Student: The target is a pyridoxamine 5'-phosphate oxidase N-terminal domain-containing protein from Pseudomonadota: MAVIYLGRSAYNFHRREVMMGYKLSTSSAWSEDQVRDYLDTTVLPCRLASIDQNGFPQVTSMWFLQKNKFIYLSARSKSLICARLKRNNKVGFEIAGENPPYSGVRGRGTATLINAVSEPVLEKLIEKYLISTDSSLAKWLLSHPQSESTIKIVPEWMTSWDYSSRMD

The starting minibinder is: MKEELRKEIRKIYEEHREEIERRFPLLKAITKAVLAGKKVDYEEFYENIRQALQTPNFPKELQRLVELIIKLVDEEEKES

Modelled complex:
Amino acid sequence: MAVIYLGRSAYNFHRREVMMGYKLSTSSAWSEDQVRDYLDTTVLPCRLASIDQNGFPQVTSMWFLQKNKFIYLSARSKSLICARLKRNNKVGFEIAGENPPYSGVRGRGTATLINAVSEPVLEKLIEKYLISTDSSLAKWLLSHPQSESTIKIVPEWMTSWDYSSRMD
Amino acid sequence: MKEELRKEIRKIYEEHREEIERRFPLLKAITKAVLAGKKVDYEEFYENIRQALQTPNFPKELQRLVELIIKLVDEEEKES
């Protein structure tokens, strides 16, 4: 079987990924629109898997938001998660409840670190996960924006499960 | 002011002691250090608070505990 290589294959590959977004598993319980709605409304944190310097996976619980099919998180620039992602940008992720009935989304993708001053997300994360952005806690969390990095995940593929009808 | 903050911090901690000690060992450590009047490293303090808040189903009552701890740390720094 022949493998076809286009002369500008890197360009064509990047164009195609941008145009199509991520791949949704054919066994997904939810449609792409339902996954979008779930990710937009859930206040469950993301479990983000990253690879440490020794090749072991590490799992970190982090606030996230979805925008334009990307997943955004925020972390301190000097944090271990940022160091790991600079070395290896491949990630796995899961957003799922811990109590029955079990449902959720999981997937994988690649991460890009962005200067939080140019693309800030922490305030929106605080608004999503904490009740008030006007609290002293919210103000304190936002007091050093130069110390934050935005983590942008481009999902490669995702799936979902929903056992609501099975666990009644 | 600072003693009133310590009293309220102790009250909330005691009301939620089992949950804090089971789920949030870093919050336990920070609360004890602050109540003892120990100085805290700011980056370590920030990261520990941030990690606790990002845990699933973080209790609303513990958000108030965190706010009081931050207030007490701020009052200690003003007097330094």

All structures and mutation effects here are inferred from computer predictions, not measured.

The first round is D74→L, in the binder's fourth helix, where the aspartate has no lasting contact with the target. What happens?

Tutor: Predicted affinity is about the same. Leucine makes no lasting contact either, so the starting design remains the parent.

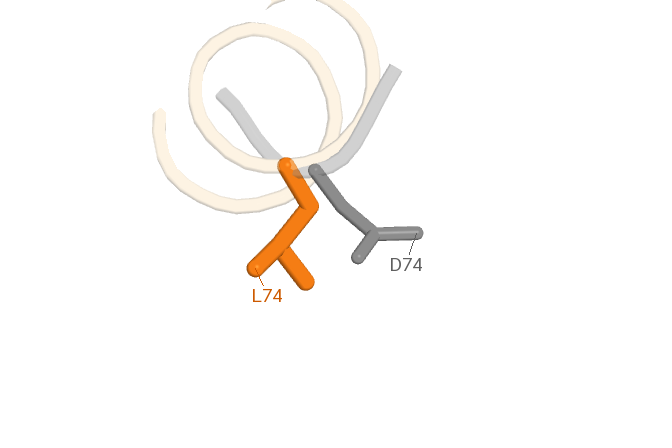
D74→L, with no target residue near enough to draw; close-ups show the old side chain in gray, the new in orange and target residues in blue. Dashes in these pictures mark polar contacts in a single prediction; the discussion ignores those that don't recur across predictions.

Student: What about A36→G, in helix 2? That alanine also lacks a steady partner on the target.

Tutor: It scores level with the parent and is not kept. Glycine stays out of the interface too.

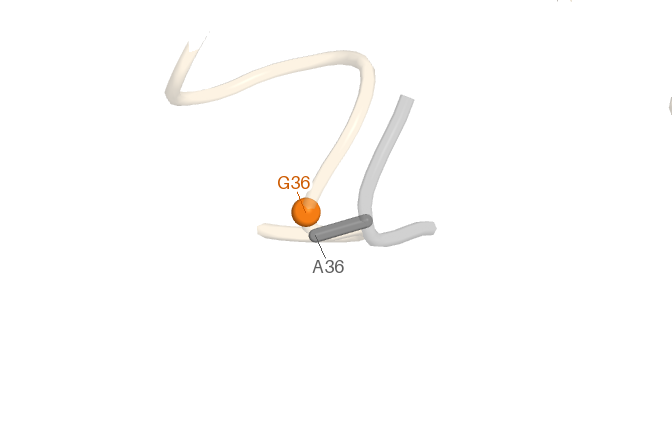
A36→G, with no target residue close enough to show.

Student: In helix 3, R50 forms a salt bridge with the target's E148, hydrogen-bonds to its S74 backbone and touches its L122. How does R50→M fare?

Tutor: Predicted binding hardly changes, and the parent stays. Methionine lies against the target's W63 and L141, while the binder's Y46 gains a hydrogen bond to E148. These gains may offset the loss of arginine's polar contacts.

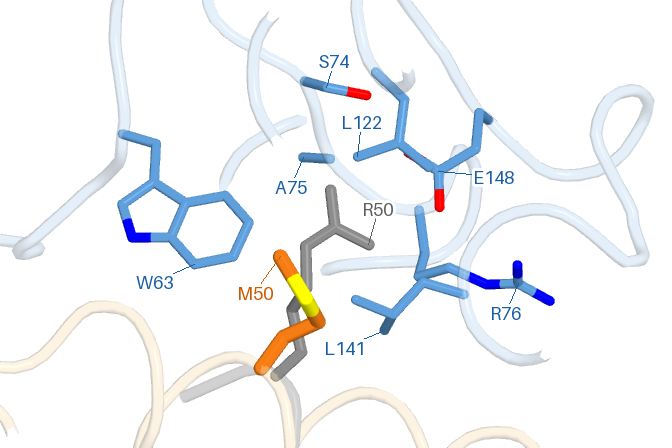
R50→M among target residues including W63, S74, L122, L141 and E148.

Student: And V66→L, in helix 4, where valine just grazes the target's L137?

Tutor: Predicted affinity increases, making this the new parent. Leucine still only grazes L137, though the binder's Q63 now touches that residue too. The longer side chain may settle the helix better, but the contacts explain little.

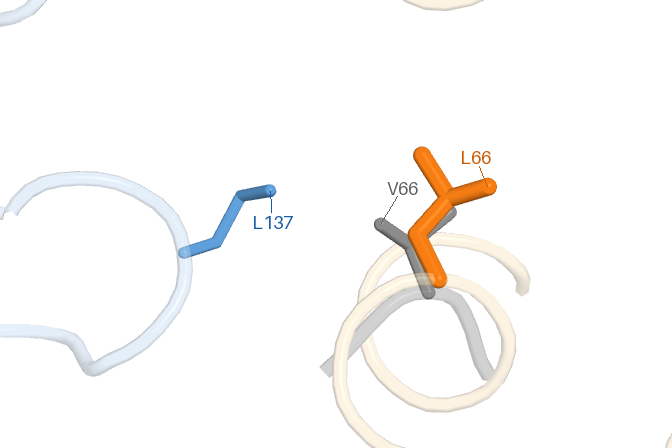
V66→L beside the target's L137.

Student: K60, also in helix 4, rests against the target's I131. What does K60→F do?

Tutor: It leaves predicted binding much as it was, so lysine stays. Phenylalanine meets the same I131, and lysine's hydrocarbon stem may already supply what that contact needs.

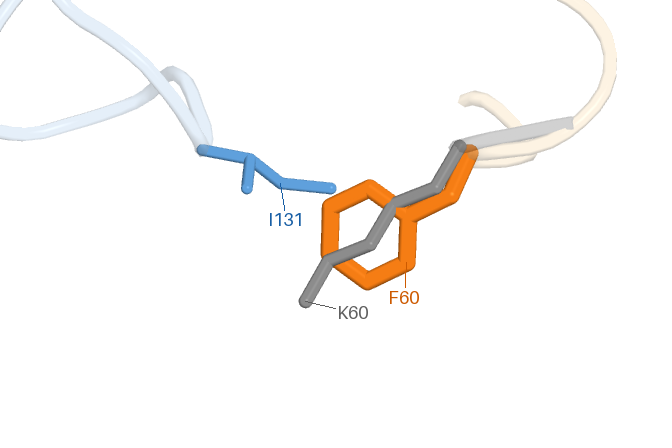
K60→F beside the target's I131.

Student: How about R50→F, replacing the arginine that reaches the target's S74, L122 and E148?

Tutor: That is expected to be a weaker binder and is dropped. The ring touches the target's W63, L122 and L141, but the salt bridge and backbone hydrogen bond are gone. Methionine lost those without penalty, so the rigid ring probably fits less comfortably.

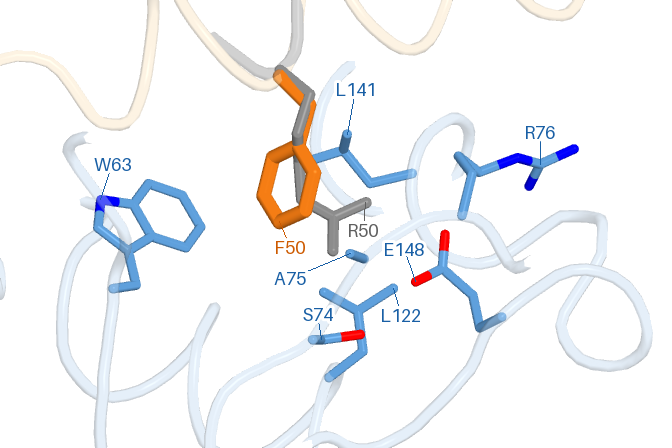
R50→F among target residues including W63, S74, L122, L141 and E148.

Student: E67, in helix 4, leans on the target's L137. What comes of E67→D?

Tutor: Predicted binding is stronger, and D67 joins L66 in the parent. Aspartate hydrogen-bonds to the backbone of the target's S136 and L137, and the binder's Q63 shifts from L137 to bond with the target's I131 backbone. The shorter side chain probably places its carboxylate well to cap the exposed amides at the start of that target helix.

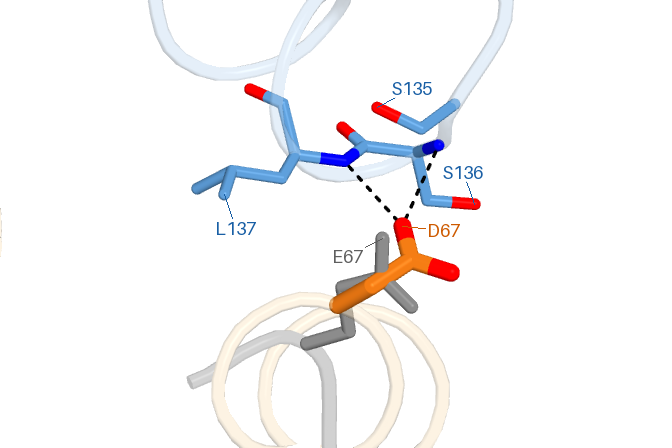
E67→D with the target's S135, S136 and L137.

Student: Next is I70→E. This helix 4 isoleucine sits against the target's S136, L137 and W140.

Tutor: Predicted affinity decreases sharply, so isoleucine stays. Glutamate misses L137, and the binder's F45 loses touch with the target's W140. Placing a charge against this greasy patch is likely costly.

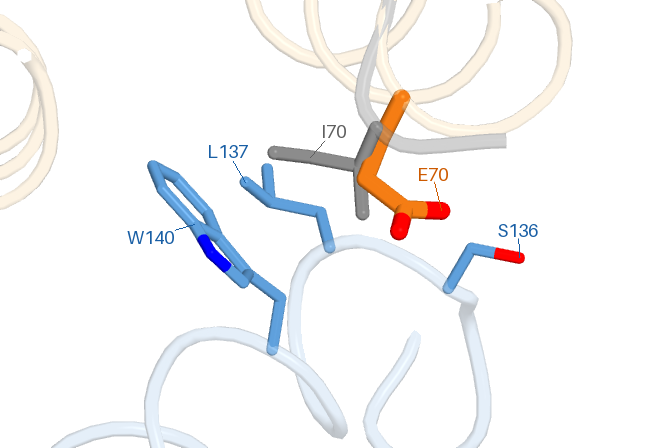
I70→E with the target's S136, L137 and W140.

Student: Y46, in helix 3, touches the target's R76, W140 and L141, and hydrogen-bonds to its E148 and L141 backbone. What about Y46→E?

Tutor: It scores about even with the parent and is not adopted. Both hydrogen bonds go, but glutamate still touches W140 and forms a salt bridge with R76, which may compensate.

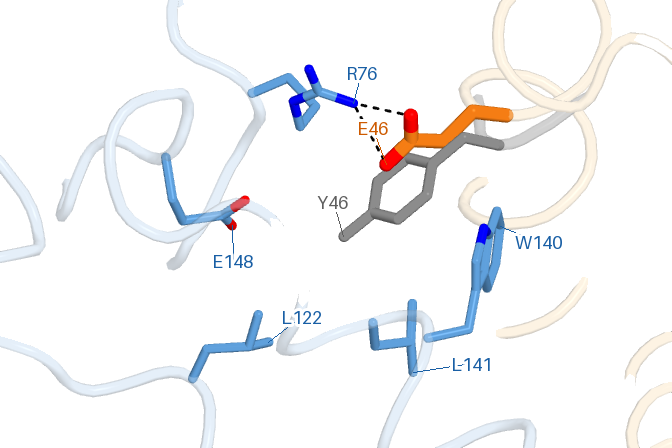
Y46→E among the target's R76, L122, W140, L141 and E148.

Student: And D67→Q, changing the aspartate that bonds to the backbone of the target's S136 and L137?

Tutor: That scores far below the parent and is discarded. Glutamine touches only L137, with neither hydrogen bond, and the binder's Q63 loses its hold on the target's L130 and I131. Glutamate also lacked those bonds, which suggests that short length matters, probably along with charge.

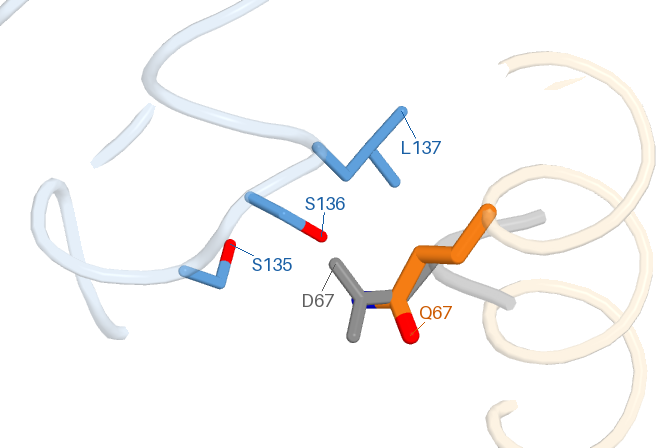
D67→Q with the target's S135, S136 and L137.

Student: What does I70→V do to the isoleucine facing the target's S136, L137 and W140?

Tutor: Predicted affinity holds steady, and the parent is unchanged. Valine keeps all those contacts, so being nonpolar seems to matter more here than exact size.

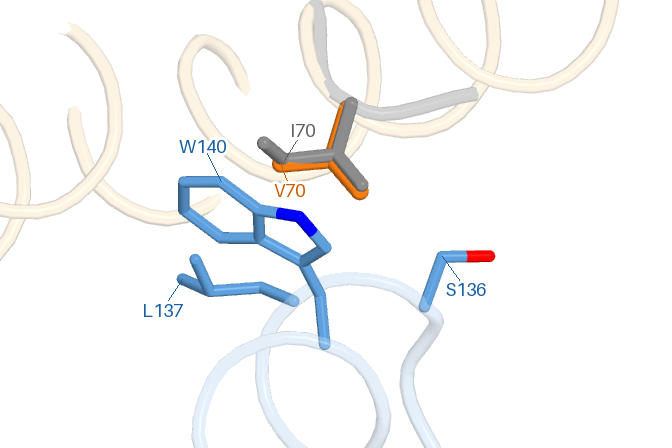
I70→V with the target's S136, L137 and W140.

Student: Now Y46→F. The tyrosine lies against the target's R76, W140 and L141, with hydrogen bonds to L141 and E148.

Tutor: Predicted binding is weaker, so tyrosine stays. Phenylalanine keeps the ring contacts but loses the hydrogen bonds. Since glutamate was tolerated, the position seems to need a polar interaction, whether through a hydroxyl or a salt bridge.

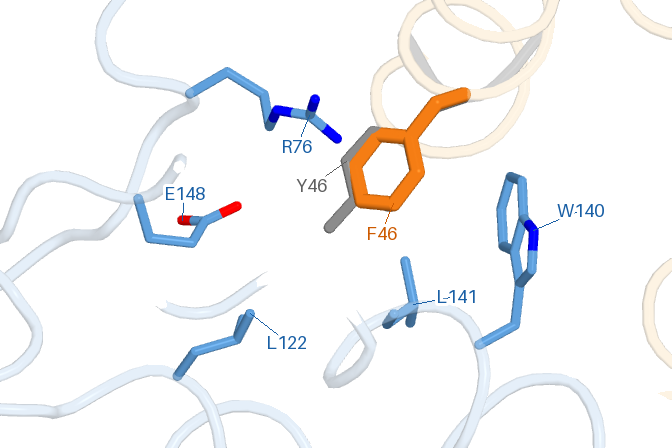
Y46→F among the target's R76, L122, W140, L141 and E148.

Student: L53, in helix 3, nestles among the target's W63, L137 and L141, and its backbone hydrogen-bonds to W63. How does L53→F go?

Tutor: It is expected to be a much weaker binder and is dropped. The complex can no longer be modelled reliably, so there are no new contacts to read. The ring may be too bulky for the space.

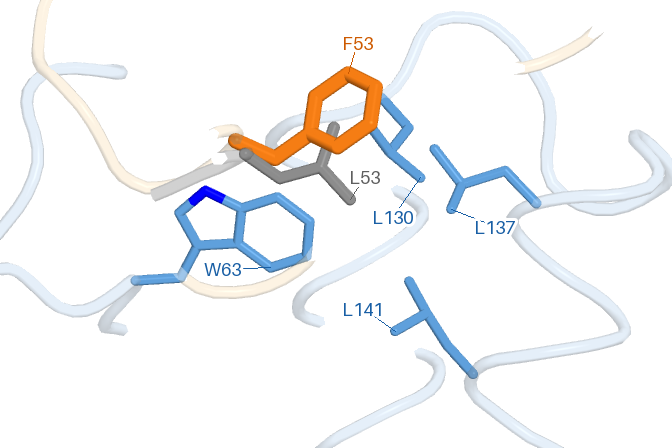
L53→F with the target's W63, L130, L137 and L141.

Student: What about R50→M on the parent carrying L66 and D67? Arginine still contacts the target's S74, L122 and E148.

Tutor: This time predicted affinity increases, and M50 enters the parent. Methionine again meets the target's W63 and L141. The binder's Y42 gains hydrogen bonds to the backbone of the target's W140 and L141, while the binder's Y46 loses its bond to L141. The earlier mutations may have seated the binder so that a flexible nonpolar side chain pays off, though this is uncertain.

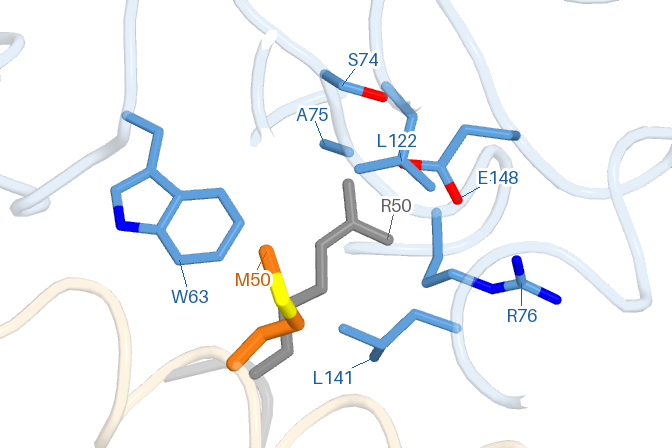
R50→M among target residues including W63, S74, L122, L141 and E148.

Student: T55, in a binder loop, only brushes the target's P45 and S61. What happens with T55→S?

Tutor: There is no real change in predicted binding, and threonine stays. Serine brushes the same residues, and the binder's Q54 loses a hydrogen bond to the target's S61 backbone at no evident cost.

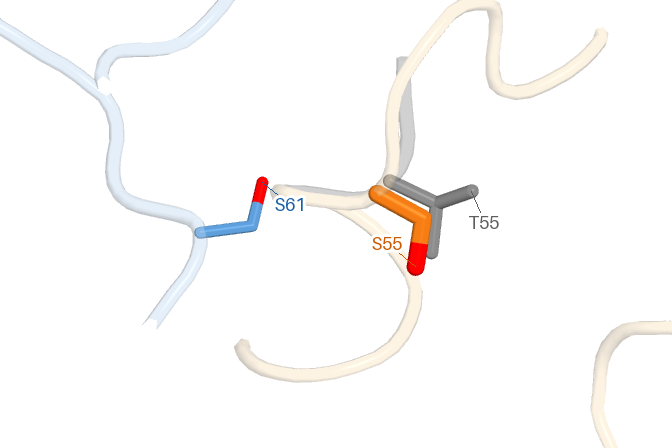
T55→S beside the target's S61.

Student: And L66→F, where leucine now rests against the target's L137?

Tutor: It scores below the parent and is set aside. Phenylalanine still touches L137, but the binder's Y42 loses its bond to the target's L141, and the binder's P56 parts from the target's E98. The larger ring may nudge the binder out of position.

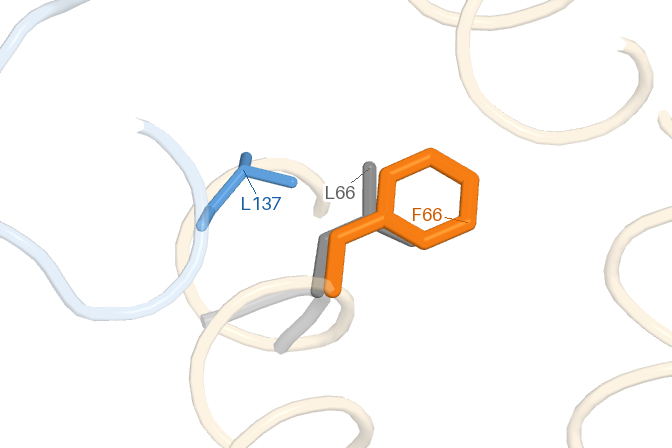
L66→F beside the target's L137.

Student: F45, in helix 3, lies against the target's W140. What about F45→L?

Tutor: Predicted affinity is similar, so the parent stands. Leucine also reaches W140, suggesting that an aromatic ring is not essential here.

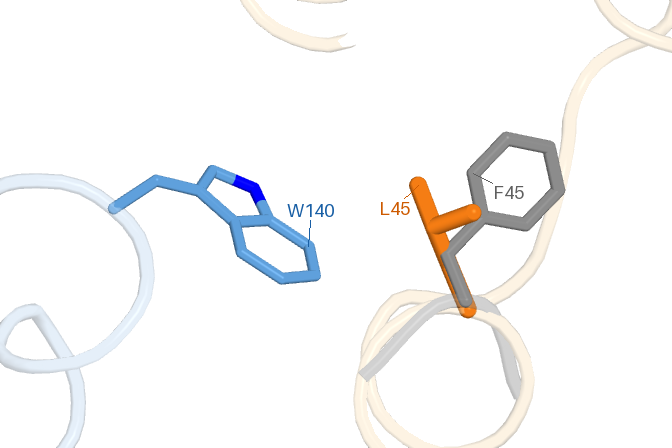
F45→L beside the target's W140.

Student: How does L53→A fare? Leucine now contacts the target's W63, L130 and L137.

Tutor: Predicted binding is far weaker, and leucine stays. No dependable arrangement of the complex emerges. Alanine probably leaves a hollow where phenylalanine would crowd, pointing to a narrow size preference.

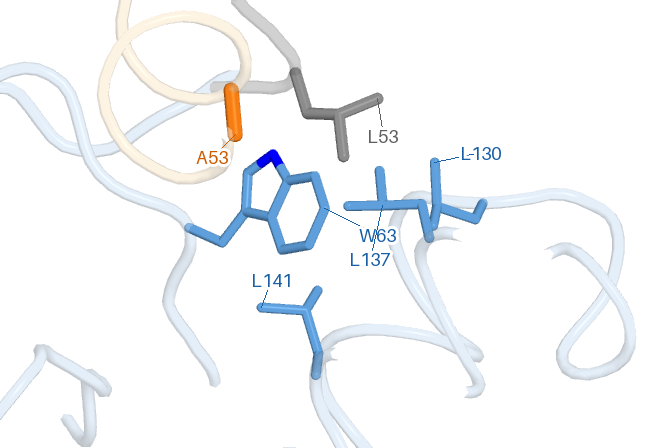
L53→A with the target's W63, L130, L137 and L141.

Student: Which design comes out best overall?

Tutor: The one carrying R50→M/V66→L/E67→D, which scores far above the start and has a confidently predicted interface: MKEELRKEIRKIYEEHREEIERRFPLLKAITKAVLAGKKVDYEEFYENIMQALQTPNFPKELQRLLDLIIKLVDEEEKES

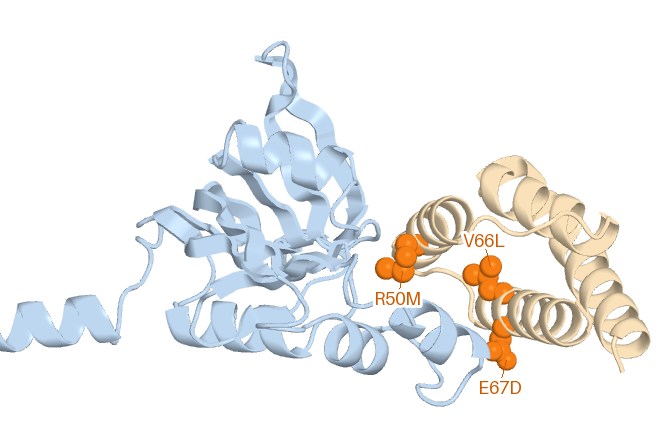
The final complex, with the target in pale blue, the binder in pale orange and the side chains that differ from the start as orange spheres.

Student: So what does this target want from a binder?

Tutor: The predictions favor well-fitted nonpolar side chains from helices 3 and 4 against the target's W63, L130, L137, W140 and L141. On the binder, that means leucine at 53 and 66, isoleucine or valine at 70, phenylalanine or leucine at 45, and methionine at 50 once L66 and D67 are present.

They also favor precise polar contacts: aspartate at 67 for the target's S136 and L137 backbone, and tyrosine or glutamate at 46 near its R76. The binder's Y42, E43 and Q54 add polar contacts but were never varied, while 36, 55, 60 and 74 were indifferent to the mutations tried.

The predictions argue against phenylalanine at 46, 50, 53 or 66, shrinking 53 to alanine, a longer side chain at 67, and a negative charge at 70.